# Mutating a minibinder against Lreu_0534

The target is the UPF0297 protein Lreu_0534 from Limosilactobacillus reuteri.

Target sequence: MATNDKTMFFDFGQERQEDIKQTLKTVYESLEEKGYNPINQIVGYLLSGDPAYIPRLNDARNLIRQHERDEIIEELVRSYLKNNGETK

Starting binder sequence: SNLDEDSDDSDAVVARKVAFANRSIDAIRKRVGPKRFTIMIASRFRNRFRAKGKISAARMMEDLIAEIQ

The two are predicted to dock like this:
Amino acid sequence: MATNDKTMFFDFGQERQEDIKQTLKTVYESLEEKGYNPINQIVGYLLSGDPAYIPRLNDARNLIRQHERDEIIEELVRSYLKNNGETK
Amino acid sequence: SNLDEDSDDSDAVVARKVAFANRSIDAIRKRVGPKRFTIMIASRFRNRFRAKGKISAARMMEDLIAEIQ
Repeated sequence: MATNDKTMFFDFGQERQEDIKQTLKTVYESLEEKGYNPINQIVGYLLSGDPAYIPRLNDARNLIRQHERDEIIEELVRSYLKNNGETK
Repeated sequence: SNLDEDSDDSDAVVARKVAFANRSIDAIRKRVGPKRFTIMIASRFRNRFRAKGKISAARMMEDLIAEIQ
């Protein structure tokens, strides 16, 4: 099945992690563009599950809703622990 | 008829959430500091993951808490 080598890659989980990272970047930038505090709004969303904390600008609300909050939290913490383990 | 739930509520509803978050979430974060605030959030998710049986995710929250003390 030479034509399906791409379906064997790796990395639907890896691709999902990259999607979450890009989603959070877009959400953060959209909140800053609106003049809102991104931390307050993202925390509000993660604690409540209410997408109204996230604006529609740049499709940010729809993007953040494509992932479970649990997955978003796991990616945030994984990324933090990787990066801060290298920089003290 | 004004039964539109999808009318221009996105920005107005977000603005109300901003006001709420500023009065509650931001005030707590400023009072306890960002370190302790992060620990409070991580602890809540650790407990949520434990309750769901997601042991690896719960341990990740414990690692975060230990890293930032």

All structures and binding effects described here are computed predictions that await experimental testing.

## Design 1: Val14Ile/Met60Tyr

The starting binder is the first template, meaning the best design so far, on which mutations are made. Its Val14, in helix 1, rests against target Tyr36, and its Met60, in helix 3, lies across target Glu74, Val77 and Arg78. With Val14Ile/Met60Tyr, predicted affinity decreases sharply. No reliable bound structure emerges, so crowding by either larger side chain is only a guess.

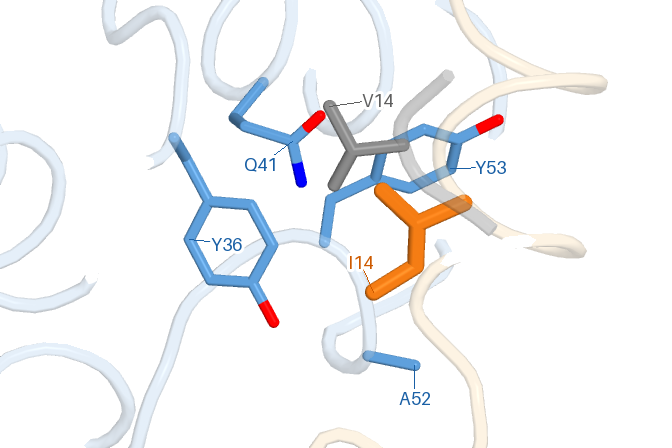
Val14Ile, with the old binder overlaid on the new pose, shows the old side chain in gray, the new in orange, and target Tyr36, Gln41, Ala52 and Tyr53 in blue. Throughout, dashed lines are the polar contacts of just the one model drawn; the discussion ignores those that don't recur across predictions.

## Design 2: Ile25Thr/Met60Tyr

Met60Tyr is now paired with Ile25Thr, which replaces a helix 1 side chain touching target Asn40 and Val43. This pair is also predicted to weaken binding greatly, and the binder cannot be placed with confidence. The shared tyrosine is a suspect, although a smaller, polar threonine could also cost hydrophobic contact.

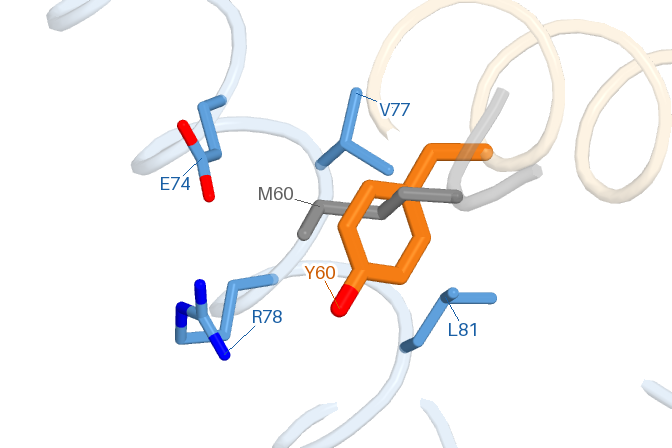
Met60Tyr is shown with target Glu74, Val77, Arg78 and Leu81.

## Design 3: Ser10Tyr/Arg29His

Both mutations fall in helix 1, where Ser10 has no lasting contact and Arg29 only brushes target Asn37, Ile39 and Asn40. Predicted affinity decreases steeply, leaving the starting binder as the template. The binding mode becomes uncertain, and the sparse original contacts do not explain why.

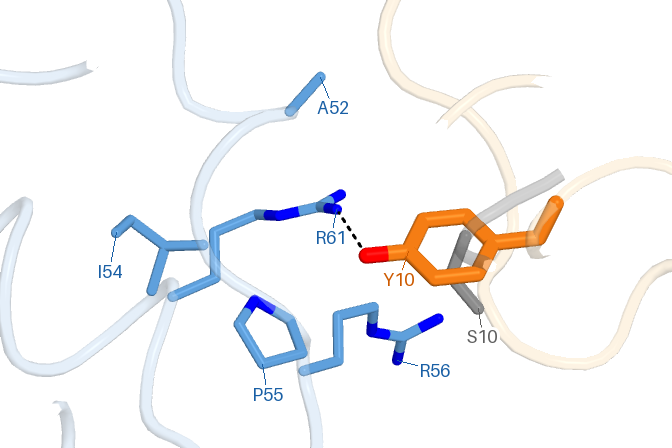
Ser10Tyr, with the old binder overlaid on the new pose, appears with target Ala52, Ile54, Pro55, Arg56 and Arg61.

## Design 4: Leu64Phe

Binder Leu64, in helix 3, sits against target Val77 and Tyr80. Leu64Phe is predicted to strengthen binding, and this design becomes the template. The ring keeps both neighbors and reaches target Leu81, so it probably covers this hydrophobic patch more fully. Elsewhere, binder Ile41 gains contact with target Val43.

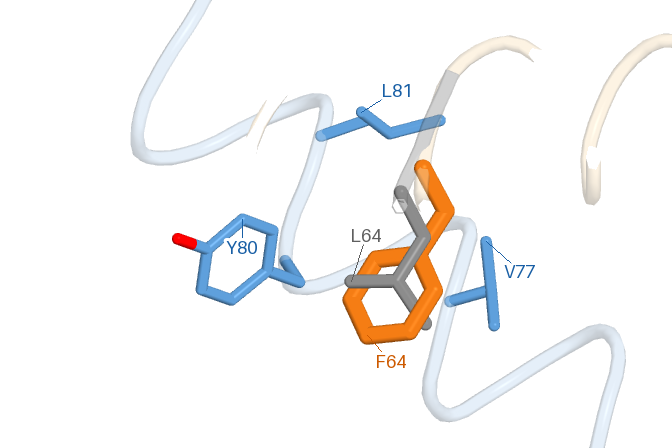
Leu64Phe is shown beside target Val77, Tyr80 and Leu81.

## Design 5: Ala57Lys/Met60Leu

On the same binder helix, Ala57 touches target Glu74, while Met60 spans target Glu74, Val77 and Arg78. Predicted affinity increases slightly with Ala57Lys/Met60Leu, and both mutations are carried forward. Lys57 adds a salt bridge to target Glu74, and Leu60 preserves the methionine's contacts. The new charge pair may help, offset by the lost bridge from binder Lys54 to target Asp70, but the two mutations are not separated.

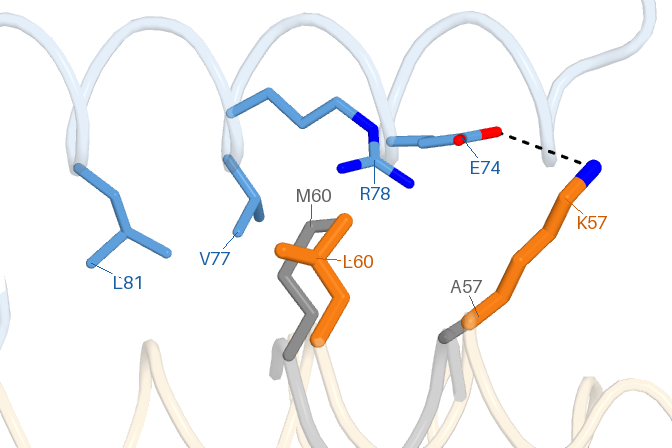
Met60Leu and Ala57Lys appear with target Glu74, Val77, Arg78 and Leu81.

## Design 6: Leu60Tyr

Leu60Tyr alone replaces the leucine lying across target Glu74, Val77 and Arg78. It is predicted to weaken binding. Tyrosine retains target Val77 and reaches Leu81, but leaves Glu74 and Arg78. An aliphatic chain seems to fit here better than a bulky ring, which suggests that tyrosine contributes to the losses in designs 1 and 2.

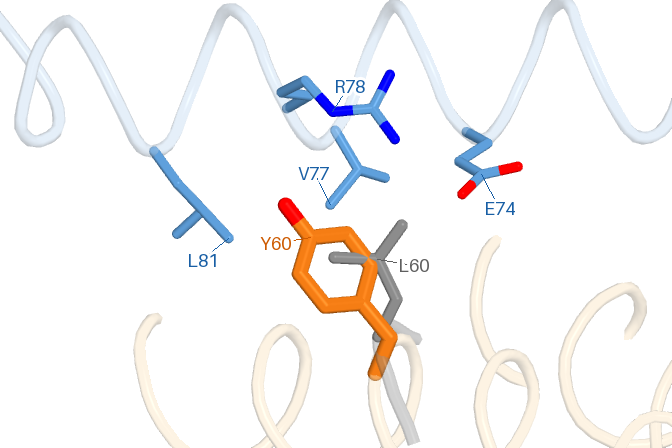
Leu60Tyr is drawn with target Glu74, Val77, Arg78 and Leu81.

## Design 7: Val14Trp/Lys17Phe/Val18Met

Binder Val14 and Val18 both touch target Tyr36, and Val18 also meets target Gln41. Binder Lys17 forms a salt bridge with target Asp50 and lies along Ala52 and Tyr53. When all three become large hydrophobic residues, predicted affinity decreases. The binder shifts, Trp14 and Met18 find no steady partner, and Phe17 ends up against target Tyr36. Added bulk and the lost charge pair are both plausible causes.

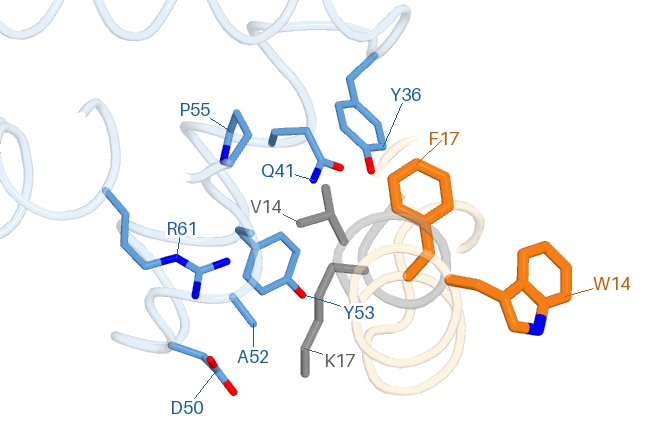
Lys17Phe and Val14Trp are shown among target residues including Tyr36, Asp50, Ala52 and Tyr53.

## Design 8: Asp8Pro/Asp11Glu/Val18Ala

In binder helix 1, Asp8 makes no persistent contact, Asp11 pairs with target Lys34, and Val18 touches target Tyr36 and Gln41. The triple mutation is predicted to strengthen binding and gives the new template. Pro8 remains uninvolved, Glu11 only grazes target Lys34, Tyr36, Pro55 and Arg56, and Ala18 keeps the contact with target Tyr36. These contacts do not account for the gain, though alanine might favor the helix or let it sit closer.

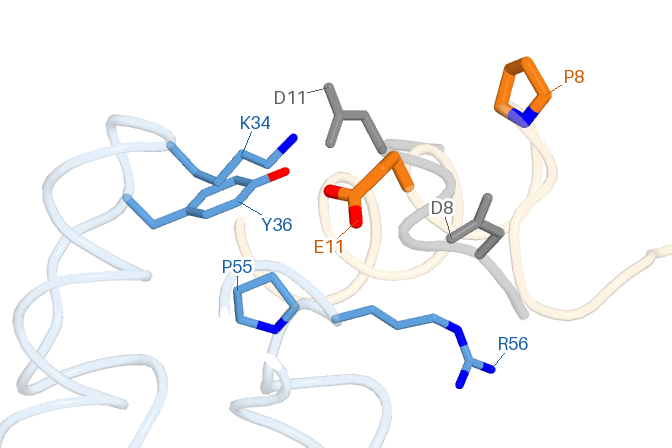
Asp11Glu and Asp8Pro appear with target Lys34, Tyr36, Pro55 and Arg56.

## Design 9: Arg48Asn

Binder Arg48, in helix 2, lies against target Asp70 and forms a salt bridge with it, but is also near the like charge of target Arg69. Predicted affinity decreases with Arg48Asn. The short, neutral side chain makes no steady contact, suggesting that arginine's attraction to the aspartate outweighs the nearby repulsion.

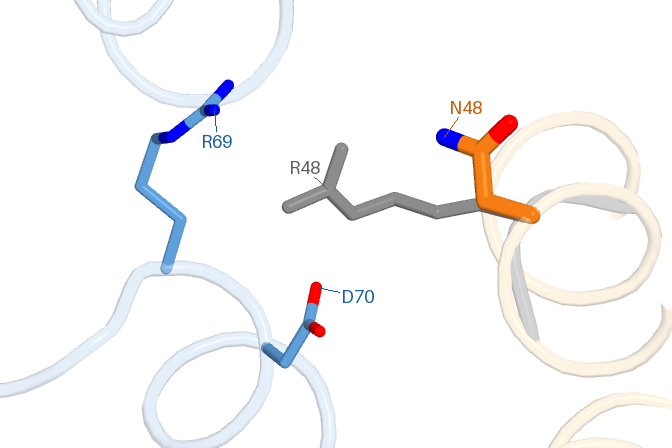
Arg48Asn is shown with target Arg69 and Asp70.

## Design 10: Ser7Asp/Val13Ala

Binder Ser7, in the loop before helix 1, has no stable partner, and Val13 just skims target Ala52. Predicted affinity increases with Ser7Asp/Val13Ala, and both join the template. Neither new residue engages the target more than its predecessor, but binder Ser10 gains a hydrogen bond to target Arg61. The effect may be indirect, since aspartate suits the start of a helix and alanine its interior.

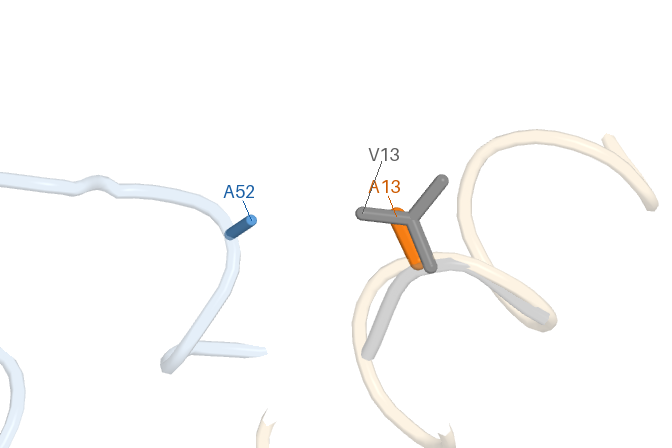
Val13Ala is drawn beside target Ala52.

## Design 11: Arg48Glu

Arg48Glu reverses the charge of the binder residue that pairs with target Asp70 and sits near target Arg69. The reversal is predicted to weaken binding. Glu48 lies close to the like charge of target Asp70 and forms no bridge to Arg69. Together with the asparagine result, this argues that the aspartate sets the preference here.

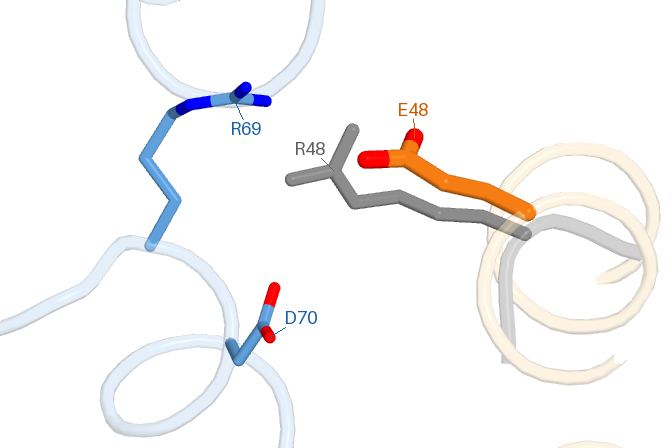
Arg48Glu appears with target Arg69 and Asp70.

## Design 12: Ala18Val

Binder Ala18 touches target Tyr36, and Ala18Val restores the original residue. Predicted affinity decreases. Valine meets the same tyrosine, while binder Ser10 loses its hydrogen bond to target Arg61 and binder Glu11 loses a salt bridge it makes to target Lys34 in the template. The branched side chain may nudge the helix out of position, and this reversion supports alanine as a contributor in design 8.

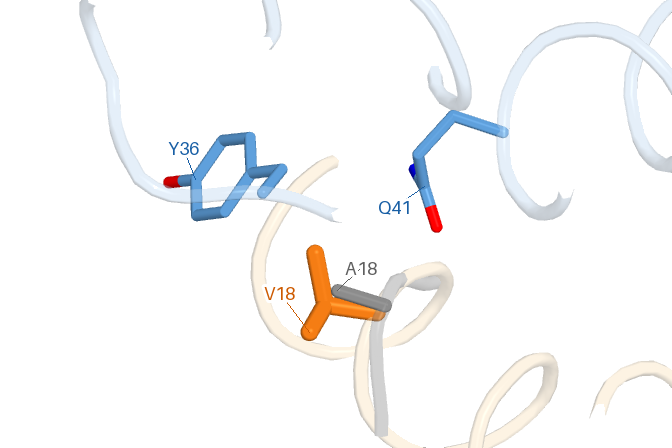
Ala18Val is shown with target Tyr36 and Gln41.

## Design 13: Val14Ala/Ala18Val/Phe37Leu

This design swaps the valine and alanine that contact target Tyr36 and replaces Phe37, a helix 2 residue touching target Val43. A large decrease in predicted affinity follows. Val18 meets target Tyr36 and Gln41, but Ala14 and Leu37 lose their hold, and binder Ser10 gives up its hydrogen bonds to target Arg56 and Arg61. The smaller side chains probably add to the cost of Val18, in unknown shares.

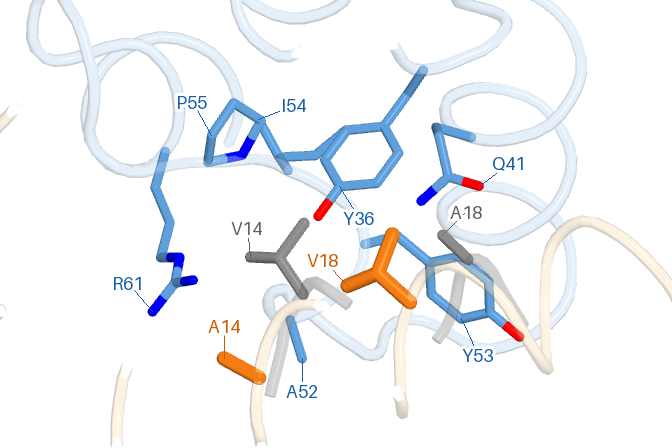
Ala18Val and Val14Ala appear among target residues including Tyr36, Gln41, Tyr53 and Arg61.

## Design 14: Glu67Ala

Near the end of helix 3, binder Glu67 leans on target Leu81. Glu67Ala leaves predicted affinity essentially unchanged, so the template keeps glutamate. Alanine makes only glancing contact with target Tyr80 and Leu81, implying that the longer side chain contributes little.

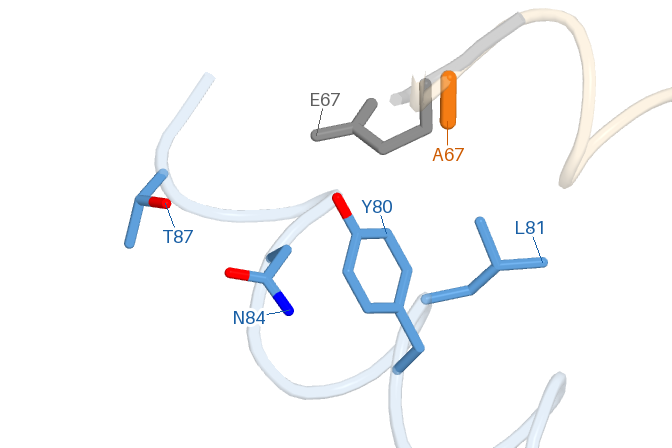
Glu67Ala is drawn with target Tyr80, Leu81, Asn84 and Thr87.

## Design 15: Glu11Asp/Ile25Leu/Lys57Ala

Binder Glu11 and Lys57 form salt bridges with target Lys34 and Glu74, respectively, and binder Ile25 touches target Val43. Together, the three mutations are predicted to weaken binding. Asp11 keeps its bridge and Leu25 meets target Asn40 and Val43, while Ala57 touches target Glu74 without pairing with its charge. That loss may matter, as may the lost hydrogen bonds of binder Ser10, but no single mutation can be blamed.

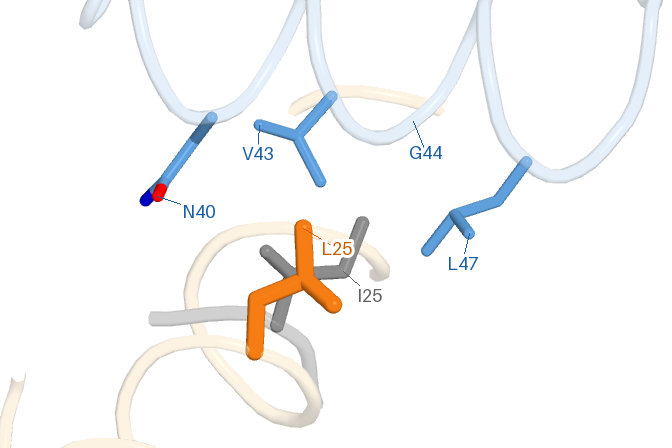
Ile25Leu is shown with target Asn40, Val43, Gly44 and Leu47.

## Design 16: Phe49His

Binder Phe49, in helix 2, covers target Asp70 and Ile73. With histidine in its place, predicted affinity decreases. His49 stays against target Asp70 but no longer reaches Ile73, so the smaller, more polar ring probably sacrifices useful hydrophobic contact.

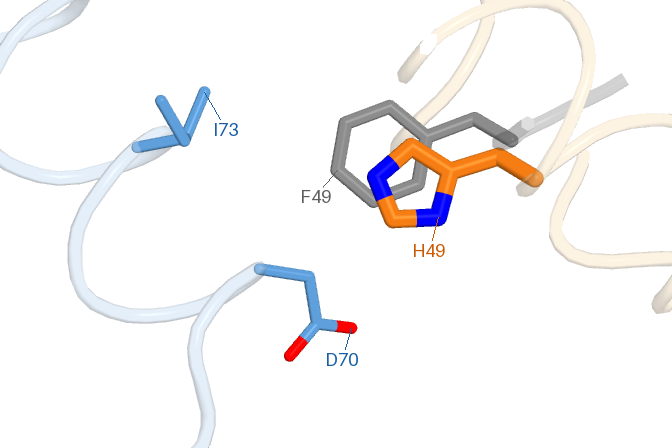
Phe49His appears beside target Asp70 and Ile73.

## Design 17: Ala13Ile/Lys17Ile

Isoleucines replace binder Ala13, which grazes target Ala52, and binder Lys17, which pairs with target Asp50 and runs along Ala52 and Tyr53. The pair is predicted to weaken binding severely. Neither isoleucine holds a steady contact, and binder Val14 comes away from target Tyr36. As in design 7, losing the lysine's reach and charge is a likely cause, although that change is not isolated.

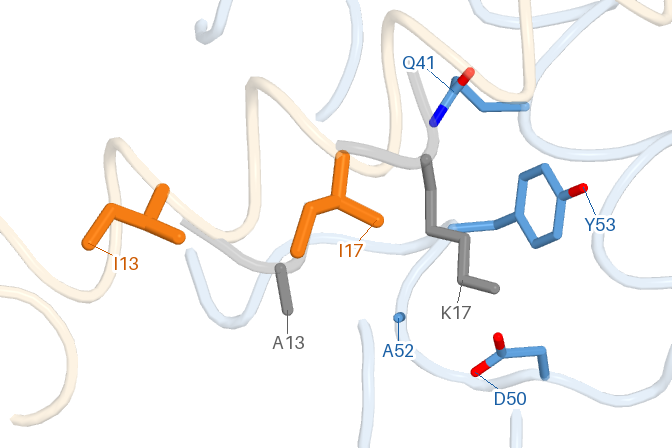
Lys17Ile and Ala13Ile are shown with target Gln41, Asp50, Ala52 and Tyr53.

## Design 18: Ile25Phe

In the template, binder Ile25 touches only target Val43. Predicted affinity increases with Ile25Phe, and the mutation is kept. The ring spreads over target Asn40, Val43, Gly44 and Leu47, while binder Phe37 loses its contact with target Val43. Lacking a side chain, target Gly44 probably leaves a hollow that phenylalanine fills better than isoleucine or leucine.

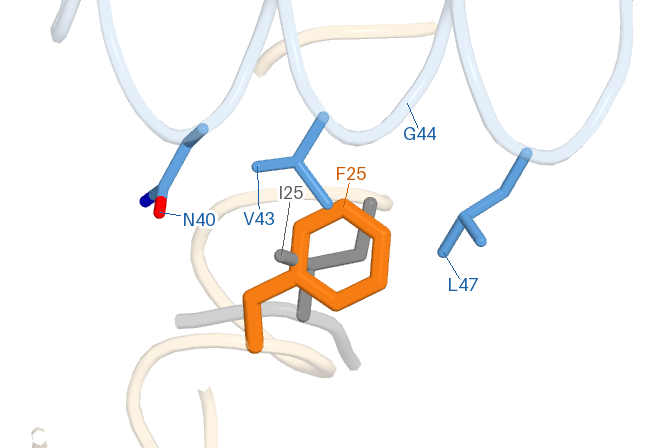
Ile25Phe is drawn with target Asn40, Val43, Gly44 and Leu47.

## The final design and what the target wants

Design 18 is the best overall, with predicted affinity far above the starting binder's and a confidently modelled interface. It carries Ser7Asp/Asp8Pro/Asp11Glu/Val13Ala/Val18Ala/Ile25Phe/Ala57Lys/Met60Leu/Leu64Phe.

Final binder sequence: SNLDEDDPDSEAAVARKAAFANRSFDAIRKRVGPKRFTIMIASRFRNRFRAKGKISKARLMEDFIAEIQ

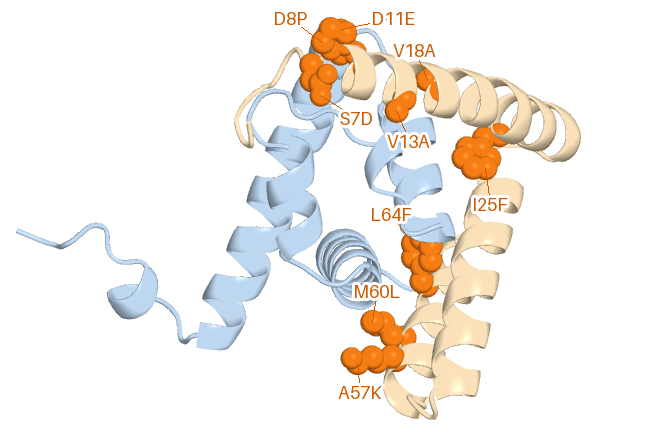
The final complex has the target in pale blue and the binder in pale orange, with side chains that differ from the start as orange spheres.

The predictions favor phenylalanines on the target's hydrophobic helical surfaces: binder Phe25 over target Val43, Gly44 and Leu47, binder Phe49 against target Ile73, and binder Phe64 against target Val77 and Tyr80. Size has to match the site, however, since binder position 60 prefers leucine to tyrosine, and position 18, facing target Tyr36, prefers alanine to valine.

Around these patches, the predictions favor long, positively charged side chains opposite the target's acids. The clearest case is binder Arg48 with target Asp70. Support for binder Lys17 with target Asp50, and for binder Lys57 with target Glu74, comes only from combined mutations, as does support for binder Asp7, Ala13 and Val14. Binder position 67 tolerates alanine. The changes to avoid, on these predictions, are removing or reversing the charge at binder position 48, putting histidine at 49 or tyrosine at 60, and crowding positions 13, 14, 17 and 18 with bulky hydrophobic residues.